Student: What surface does this minibinder cover on its target, the transcriptional regulator BetI from Actinomycetes?

The target sequence is: MPRINAATVGEHRAAQRRALLNAAREVLAEGTADIPSFGEIARRAGLARSSVYQYFNSRQDLLDALVEDSFPRWSQKLAEAMAEADGPAGRILAYVDANLILAADGEHAIAASLSQIAPGPKFDEKSRALHGDLVTPLLHTLQELGARDPAVTAELINAIVHTGVRQIERGTDPDQVRRSAGALVAPYAHDPS

The 94-residue starting binder is: SALARRLRELLETAELSDESDIQRATDRFFALLEANKDEAKKVFVDGDDDGGESAPFYALRVLHKKFPPGVSPYFVFFSFFFSMPFSLFEALSR

Predicted starting complex, target first:
């Protein structure tokens, strides 16, 4: 017989909610322009369709939850990679590499799909927060590195990231793209003069 | 506002037949905002109406809707997301 108390019930509900969110994220990672149906999400999570309503009252409620989940995951993964790096040179390289890993893992595909199907204040709020979470650390790191023109350099680095993401989305081997992007940035990161 | 009309007209009249066209439209969109920083905060923060989306993210959805079937949503989102000039971001954050 299962043991039921407030902490155990909360743990079970959180795990099931996470499973439903993960199932929805899988559908979005396939590049669909359609809102995932509760039936499809339940099927992928191994749950009855009626169980989904225990966690989400509407399609908009589900989309809001996906936005609230996906954008912080992106910024958290980037922040963790940069925090583990040695010095400002390492942080610049980690910024580039982590974004390419996120592309390879399909995290960018989820964000792109949500941009098409989840319009509204939650999307705008989380997208602005993500952009700020990326821009501010990159610019500060370039300033710490001694970059002559940090804003221009940040834009050039972002152009490399953007092109690398495109290559991965088009089927280029992500490890090749990561190595090439790193090789382009590393000489500057280690000698910015 | 006059800036909001110019931004809408830019997006509505843009040639959007391939990824290069999309990148050019995105660059022109942000260049217009950057050239008009004093007005851009109002358009960016307030949107076009009561409680609506900010102009940049509204433009993202409009651009997505106008694209031919062969253009990836990834390209549209990341072109827009990574093309915002940092000077514009700083001006809008004050």
């Amino acid at each position: 017989m299962p043991r039921i108390n407030a902490a155990t019930v909360g743990e079970h509900r959180a795990a099931q909610r996470r499973a439903l969110l993960n199932a929805a994220r899988e559908v979005l990672a396939e590049g669909t322009a359609d809102i995932p149906s509760f039936g499809e999400i339940a099927r992928r999570a191994g749950l009855a369709r009626s169980s989904v309503y225990q966690y989400f009252n509407s399609r908009q409620d589900l989309l809001d939850a996906l936005v609230e989940d996906s954008f912080p995951r992106w910024s958290q993964k980037l922040a963790e990679a940069m925090a583990e790096a040695d010095g400002p040179a390492g942080r610049i390289l980690a910024y580039v590499d982590a974004n390419l890993i996120l592309a390879a893992d399909g995290e960018h595909a989820i964000a792109a799909s949500l941009s098409q199907i989840a319009p509204g204040p939650k999307f705008d709020e989380k997208s602005r927060a993500l952009h700020g979470d990326l821009v501010t650390p990159l610019l500060h790191t370039l300033q710490e590195l001694g970059a002559r023109d940090p804003a221009v350099t940040a834009e050039l680095i972002n152009a490399i990231v953007h092109t690398g993401v495109r290559q991965i989305e088009r089927g280029t081997d992500p490890d090749q793209v990561r190595r090439s992007a790193g090789a382009l940035v590393a000489p500057y990161a280690h000698d910015p003069s | 506002s006059a800036l909001a009309r110019r931004l809408r007209e830019l997006l509505e009249t843009a040639e959007l037949s391939d990824e290069s066209d999309i990148q050019r439209a995105t660059d022109r969109f942000f260049a217009l905002l950057e050239a008009n920083k004093d007005e851009a905060k109002k358009v960016f923060v307030d949107g076009d109406d009561d409680g609506g989306e900010s102009a940049p993210f509204y433009a993202l959805r409009v651009l997505h809707k106008k694209f031919p079937p062969g253009v990836s949503p990834y390209f549209v989102f990341f072109s827009f997301f990574f093309s915002m000039p940092f000077s514009l971001f700083e001006a809008l954050s004050r």

Tutor: It covers a mostly helical surface, where aromatic and aliphatic side chains lie among histidines and charged residues. All structures and binding effects here are computed predictions, not laboratory measurements.

Student: What does the substitution E19K do in the binder's helix 2?

Tutor: Glu19 forms a salt bridge with the target's Arg170. With lysine, the candidate is expected to be a weaker binder, so the start remains the current lead. Its placement on BetI is too uncertain to describe contacts, but repulsion from Arg170 is a plausible cause.

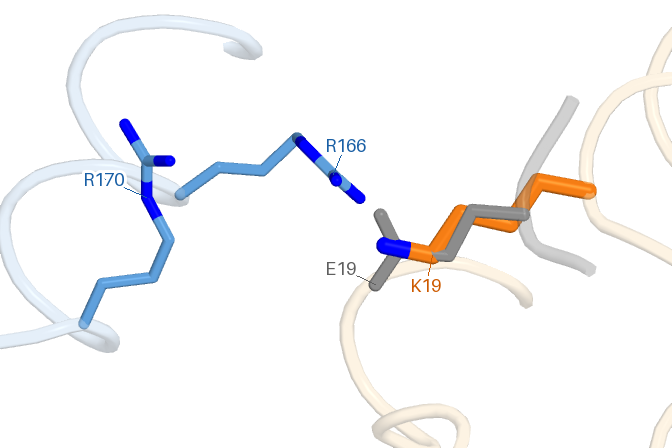
E19K is shown near target Arg166 and Arg170, with the old side chain gray, the new one orange and target residues blue. Throughout, dashed lines are the polar contacts of just the one model drawn; the discussion ignores those that don't recur across predictions.

Student: And R61Q, in helix 4?

Tutor: Arg61 rests against the target's Pro119. Predicted binding is about the same, and arginine stays. Glutamine only grazes Pro119, suggesting that neither close contact there nor the charge is essential.

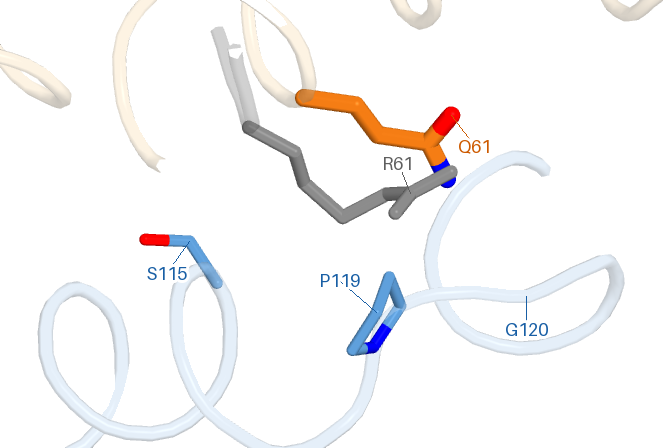
R61Q appears beside target Ser115, Pro119 and Gly120.

Student: What about F78R, in helix 5?

Tutor: Phe78 lies against the target's Trp74 and His108. This candidate is expected to be a comparable binder and is not adopted. Arginine turns to target His162, Val165 and Arg166 and makes a salt bridge with Glu169. That may offset both the lost aromatic contacts and the like charge of Arg166.

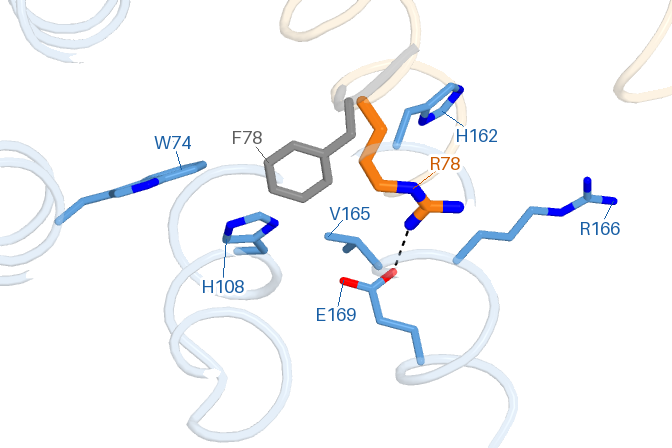
F78R is drawn with target Trp74, His108, His162, Val165, Arg166 and Glu169.

Student: How does the loop substitution F67R fare?

Tutor: Phe67 has no consistent contact with the target. The candidate is expected to be a stronger binder and becomes the current lead. Arg67 hydrogen-bonds to the target's Gln116, while binder Phe57 shifts toward target Pro119 and Gly120. The benefit could come from these contacts or from replacing a hydrophobic ring with a polar group.

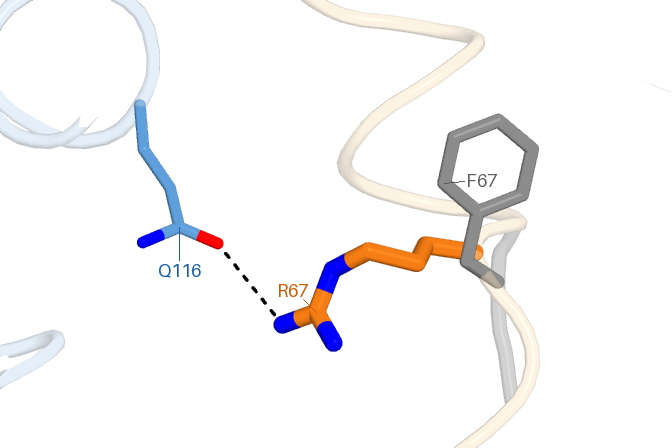
F67R is shown with target Gln116.

Student: With Arg67 in place, what does E90Q do in helix 6?

Tutor: Glu90 lacks a steady partner on BetI. Expected binding hardly changes, so glutamate stays. Glutamine just brushes the target's Leu139, and the position is probably too peripheral for this swap to matter.

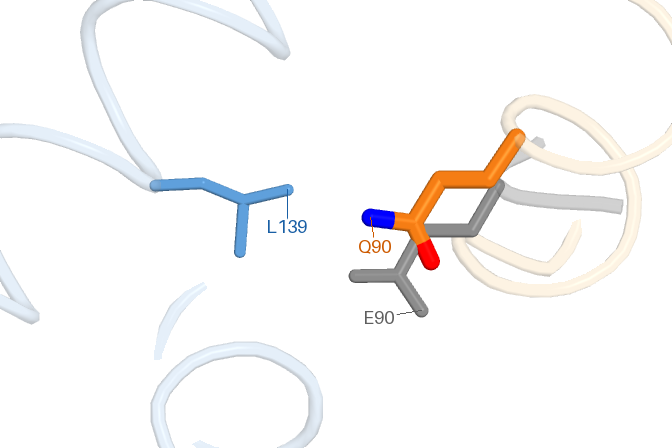
E90Q appears near target Leu139.

Student: And F77L, in helix 5?

Tutor: Phe77 sits among the target's Phe71, Ala111, Ala112, Ser115 and Phe123. A weaker binder is expected, and the current lead stands. Leucine keeps Ala111 and meets target Trp74 but loses the rest, perhaps because its shorter, branched side chain cannot span the site.

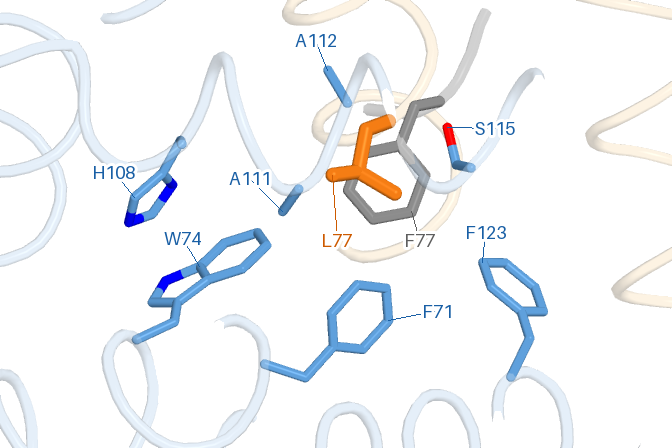
F77L is drawn among target residues including Phe71, Trp74, Ala111, Ala112 and Phe123.

Student: What happens with Y74S, in the same helix?

Tutor: Tyr74 contacts the target's Ala109, Ala112 and Glu169. Serine is expected to make a stronger binder, and it joins Arg67 in the current lead. It only skims those residues and target His108, while binder Phe75 gains contact with target His162. Removing the bulky ring may let the helix settle more comfortably.

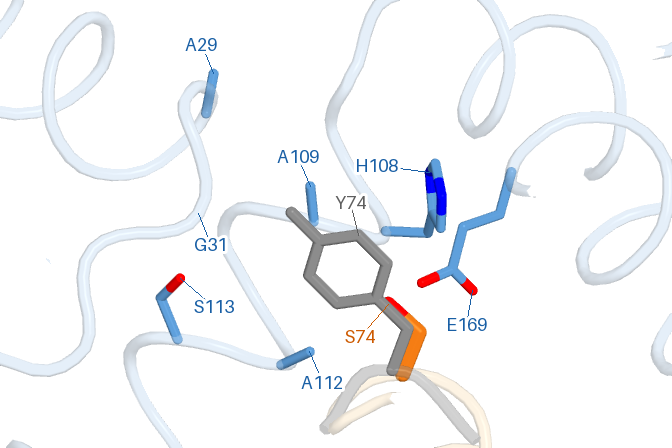
Y74S is shown with target residues including His108, Ala109, Ala112 and Glu169.

Student: How about P56Q, in helix 4?

Tutor: Pro56 makes only glancing contact with the target's Asp124. This candidate is expected to be a stronger binder and takes over as the current lead. Gln56 lies against target Asp124 and Arg128, hydrogen-bonding to the arginine. A longer polar side chain probably suits this charged patch, and losing proline may also help the helix.

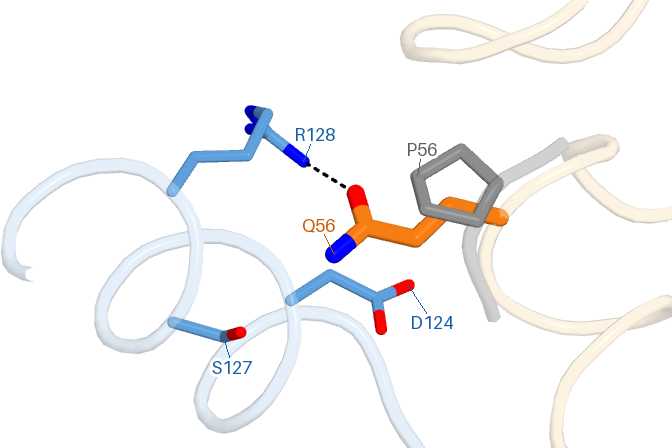
P56Q appears beside target Asp124, Ser127 and Arg128.

Student: What does H64S do, further along that helix?

Tutor: His64 hydrogen-bonds to the target's Ser115 and leans on Gln116. The serine version is expected to be a weaker binder, so histidine stays. Ser64 keeps Gln116 but loses the hydrogen bond, and binder Gln56 lets go of target Asp124 and Arg128. Serine may be too short to fill histidine's place.

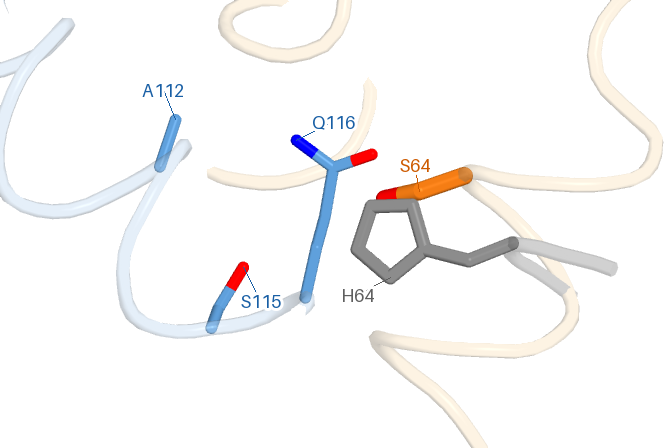
H64S is drawn with target Ala112, Ser115 and Gln116.

Student: And F86L, in helix 6?

Tutor: Phe86 touches the target's Val135, Leu139, Ala151, Ala154 and Glu155, with a backbone hydrogen bond to Glu155. Binding is predicted to be similar, leaving the current lead unchanged. Leucine retains only Leu139 and Ala151, so a smaller hydrophobic group seems sufficient.

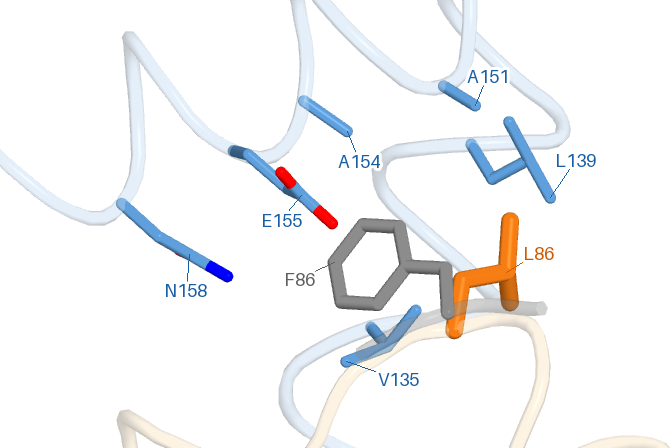
F86L is shown among target residues including Val135, Leu139, Ala151 and Glu155.

Student: What about H64F?

Tutor: The histidine again starts with its bond to target Ser115 and its contact with Gln116. Phenylalanine is expected to give a weaker binder and is set aside. It touches both residues but cannot form that hydrogen bond. Taken with serine, this suggests the position needs polarity as well as size.

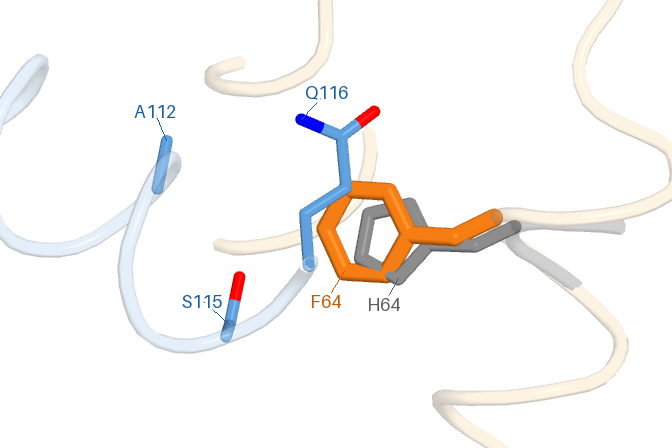
H64F appears with target Ala112, Ser115 and Gln116.

Student: How does P85Y fare, in the loop before helix 6?

Tutor: Pro85 lightly brushes the target's Glu155. The candidate is expected to be a weaker binder, so proline remains. Tyrosine makes fuller contact with Glu155, but binder Phe89 loses target His131 and Gly132. Proline's rigidity may help position the following helix.

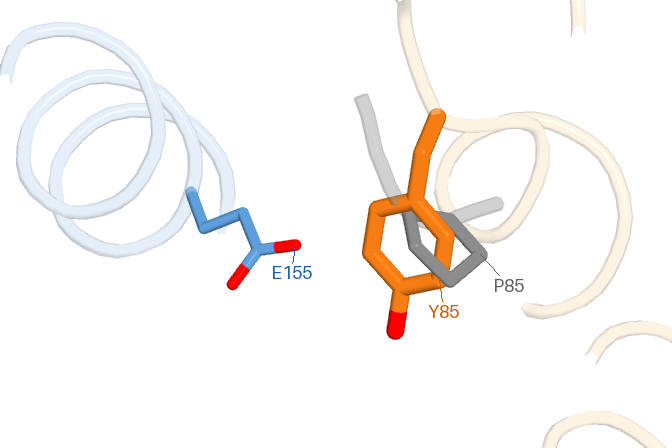
P85Y is drawn beside target Glu155.

Student: And Q56E?

Tutor: Gln56 contacts the target's Asp124 and hydrogen-bonds to Arg128. Neither a stronger nor a weaker binder is expected, and glutamine is kept. Glutamate forms a salt bridge with Arg128 but sits near the negative Asp124, so attraction and repulsion may cancel.

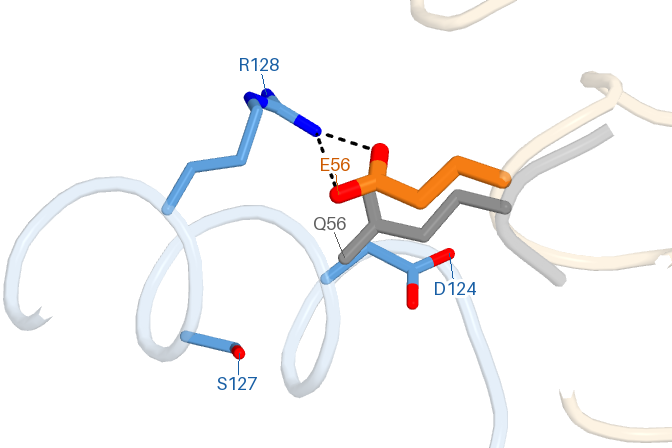
Q56E is shown with target Asp124, Ser127 and Arg128.

Student: What does R67T do?

Tutor: In the current lead, Arg67 only grazes the target's Gln116. Expected binding holds level, and arginine stays. Threonine has no regular target contact, which suggests that the earlier gain owed more to replacing phenylalanine with something polar than to arginine's hydrogen bond.

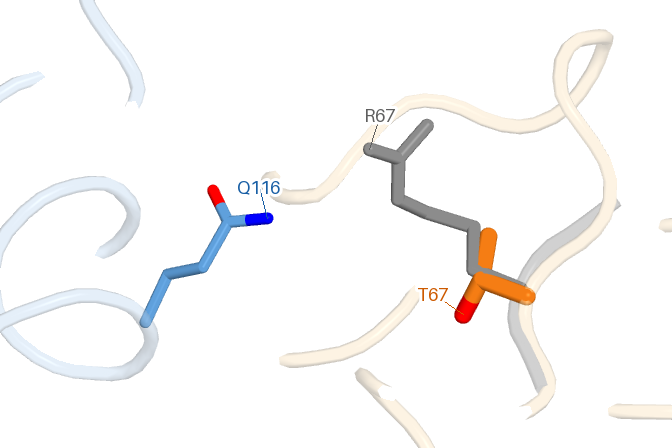
R67T appears near target Gln116.

Student: How about F75Y, in helix 5?

Tutor: Phe75 rests on the target's Arg166. The candidate is expected to bind about equally well and is not carried forward. Tyrosine hydrogen-bonds to target His162 and touches Val165, Arg166 and Glu169. Meanwhile, binder Glu19 loses a salt bridge to Arg166 and binder Gln56 loses its bond to target Arg128, possibly balancing the gains.

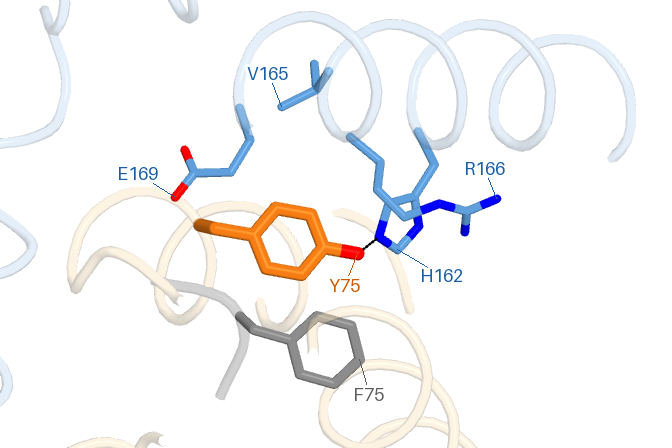
F75Y is drawn with target His162, Val165, Arg166 and Glu169.

Student: What happens with F77M?

Tutor: Phe77 still contacts the target's Phe71, Ala111, Ala112, Ser115 and Phe123. With methionine, a stronger binder is expected, and this becomes the current lead. Met77 keeps Phe71, Ala111 and Ala112 and adds target His108. Its flexible, unbranched chain may fit better than the ring while reaching where leucine cannot. Contacts also shift elsewhere, with binder Phe30 meeting target His131 and binder Gln56 leaving target Arg128.

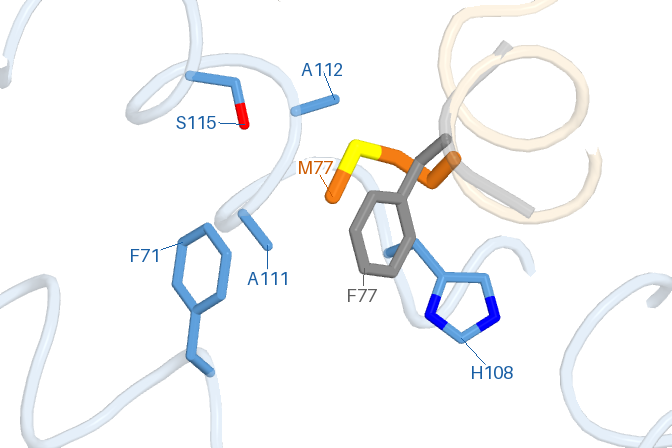
F77M is shown with target Phe71, His108, Ala111, Ala112 and Ser115, with the old binder laid onto the new pose.

Student: And R61S?

Tutor: Arg61 now lies against the target's Gln116. This candidate is expected to be a weaker binder, so arginine is retained. Serine scarcely reaches target Pro119, and binder Phe30 loses target His131. Since glutamine is tolerated, though in an earlier background, length may matter more than charge.

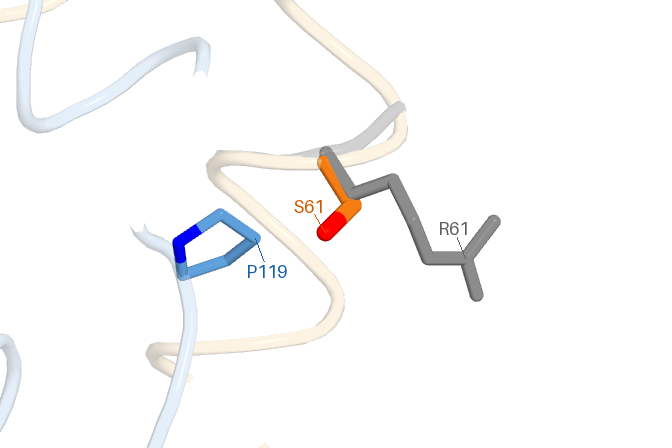
R61S appears near target Pro119, with the old binder laid onto the new pose.

Student: Which candidate ranks highest overall?

Tutor: The one combining F67R, Y74S, P56Q and F77M. It is expected to be a far stronger binder than the start, and its interface is predicted with confidence.

Its sequence is: SALARRLRELLETAELSDESDIQRATDRFFALLEANKDEAKKVFVDGDDDGGESAQFYALRVLHKKRPPGVSPSFVMFSFFFSMPFSLFEALSR

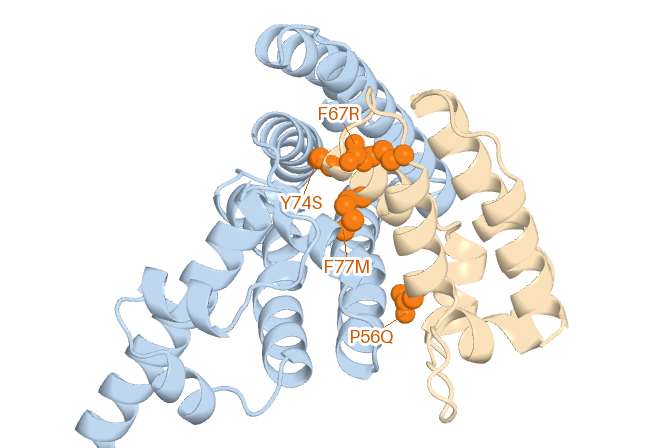
The whole final complex shows the target in pale blue and the binder in pale orange, with side chains that differ from the start as orange spheres.

Student: So what does this target want from a binder?

Tutor: The predictions favor a hydrophobic center on binder helix 5. At position 77, facing target Phe71, Ala111 and Ala112, methionine ranks above phenylalanine and leucine below it. Binder Phe78, Phe81 and Phe82 gather around target Trp74, although position 78 tolerates arginine and the other two are untested. Small serine is preferred over tyrosine at 74, while 86 accepts phenylalanine or leucine.

Around that center, they favor polar binder residues: glutamate at 19 opposite target Arg170, glutamine or glutamate at 56 near target Asp124 and Arg128, a long side chain at 61, histidine at 64 beside target Gln116, and arginine or threonine at 67. They argue against reversing the charge at 19, shrinking 61 or 64 to serine, putting phenylalanine at 64, or exchanging Pro85 for tyrosine. An added contact does not always improve predicted binding, so each one needs weighing against what shifts elsewhere.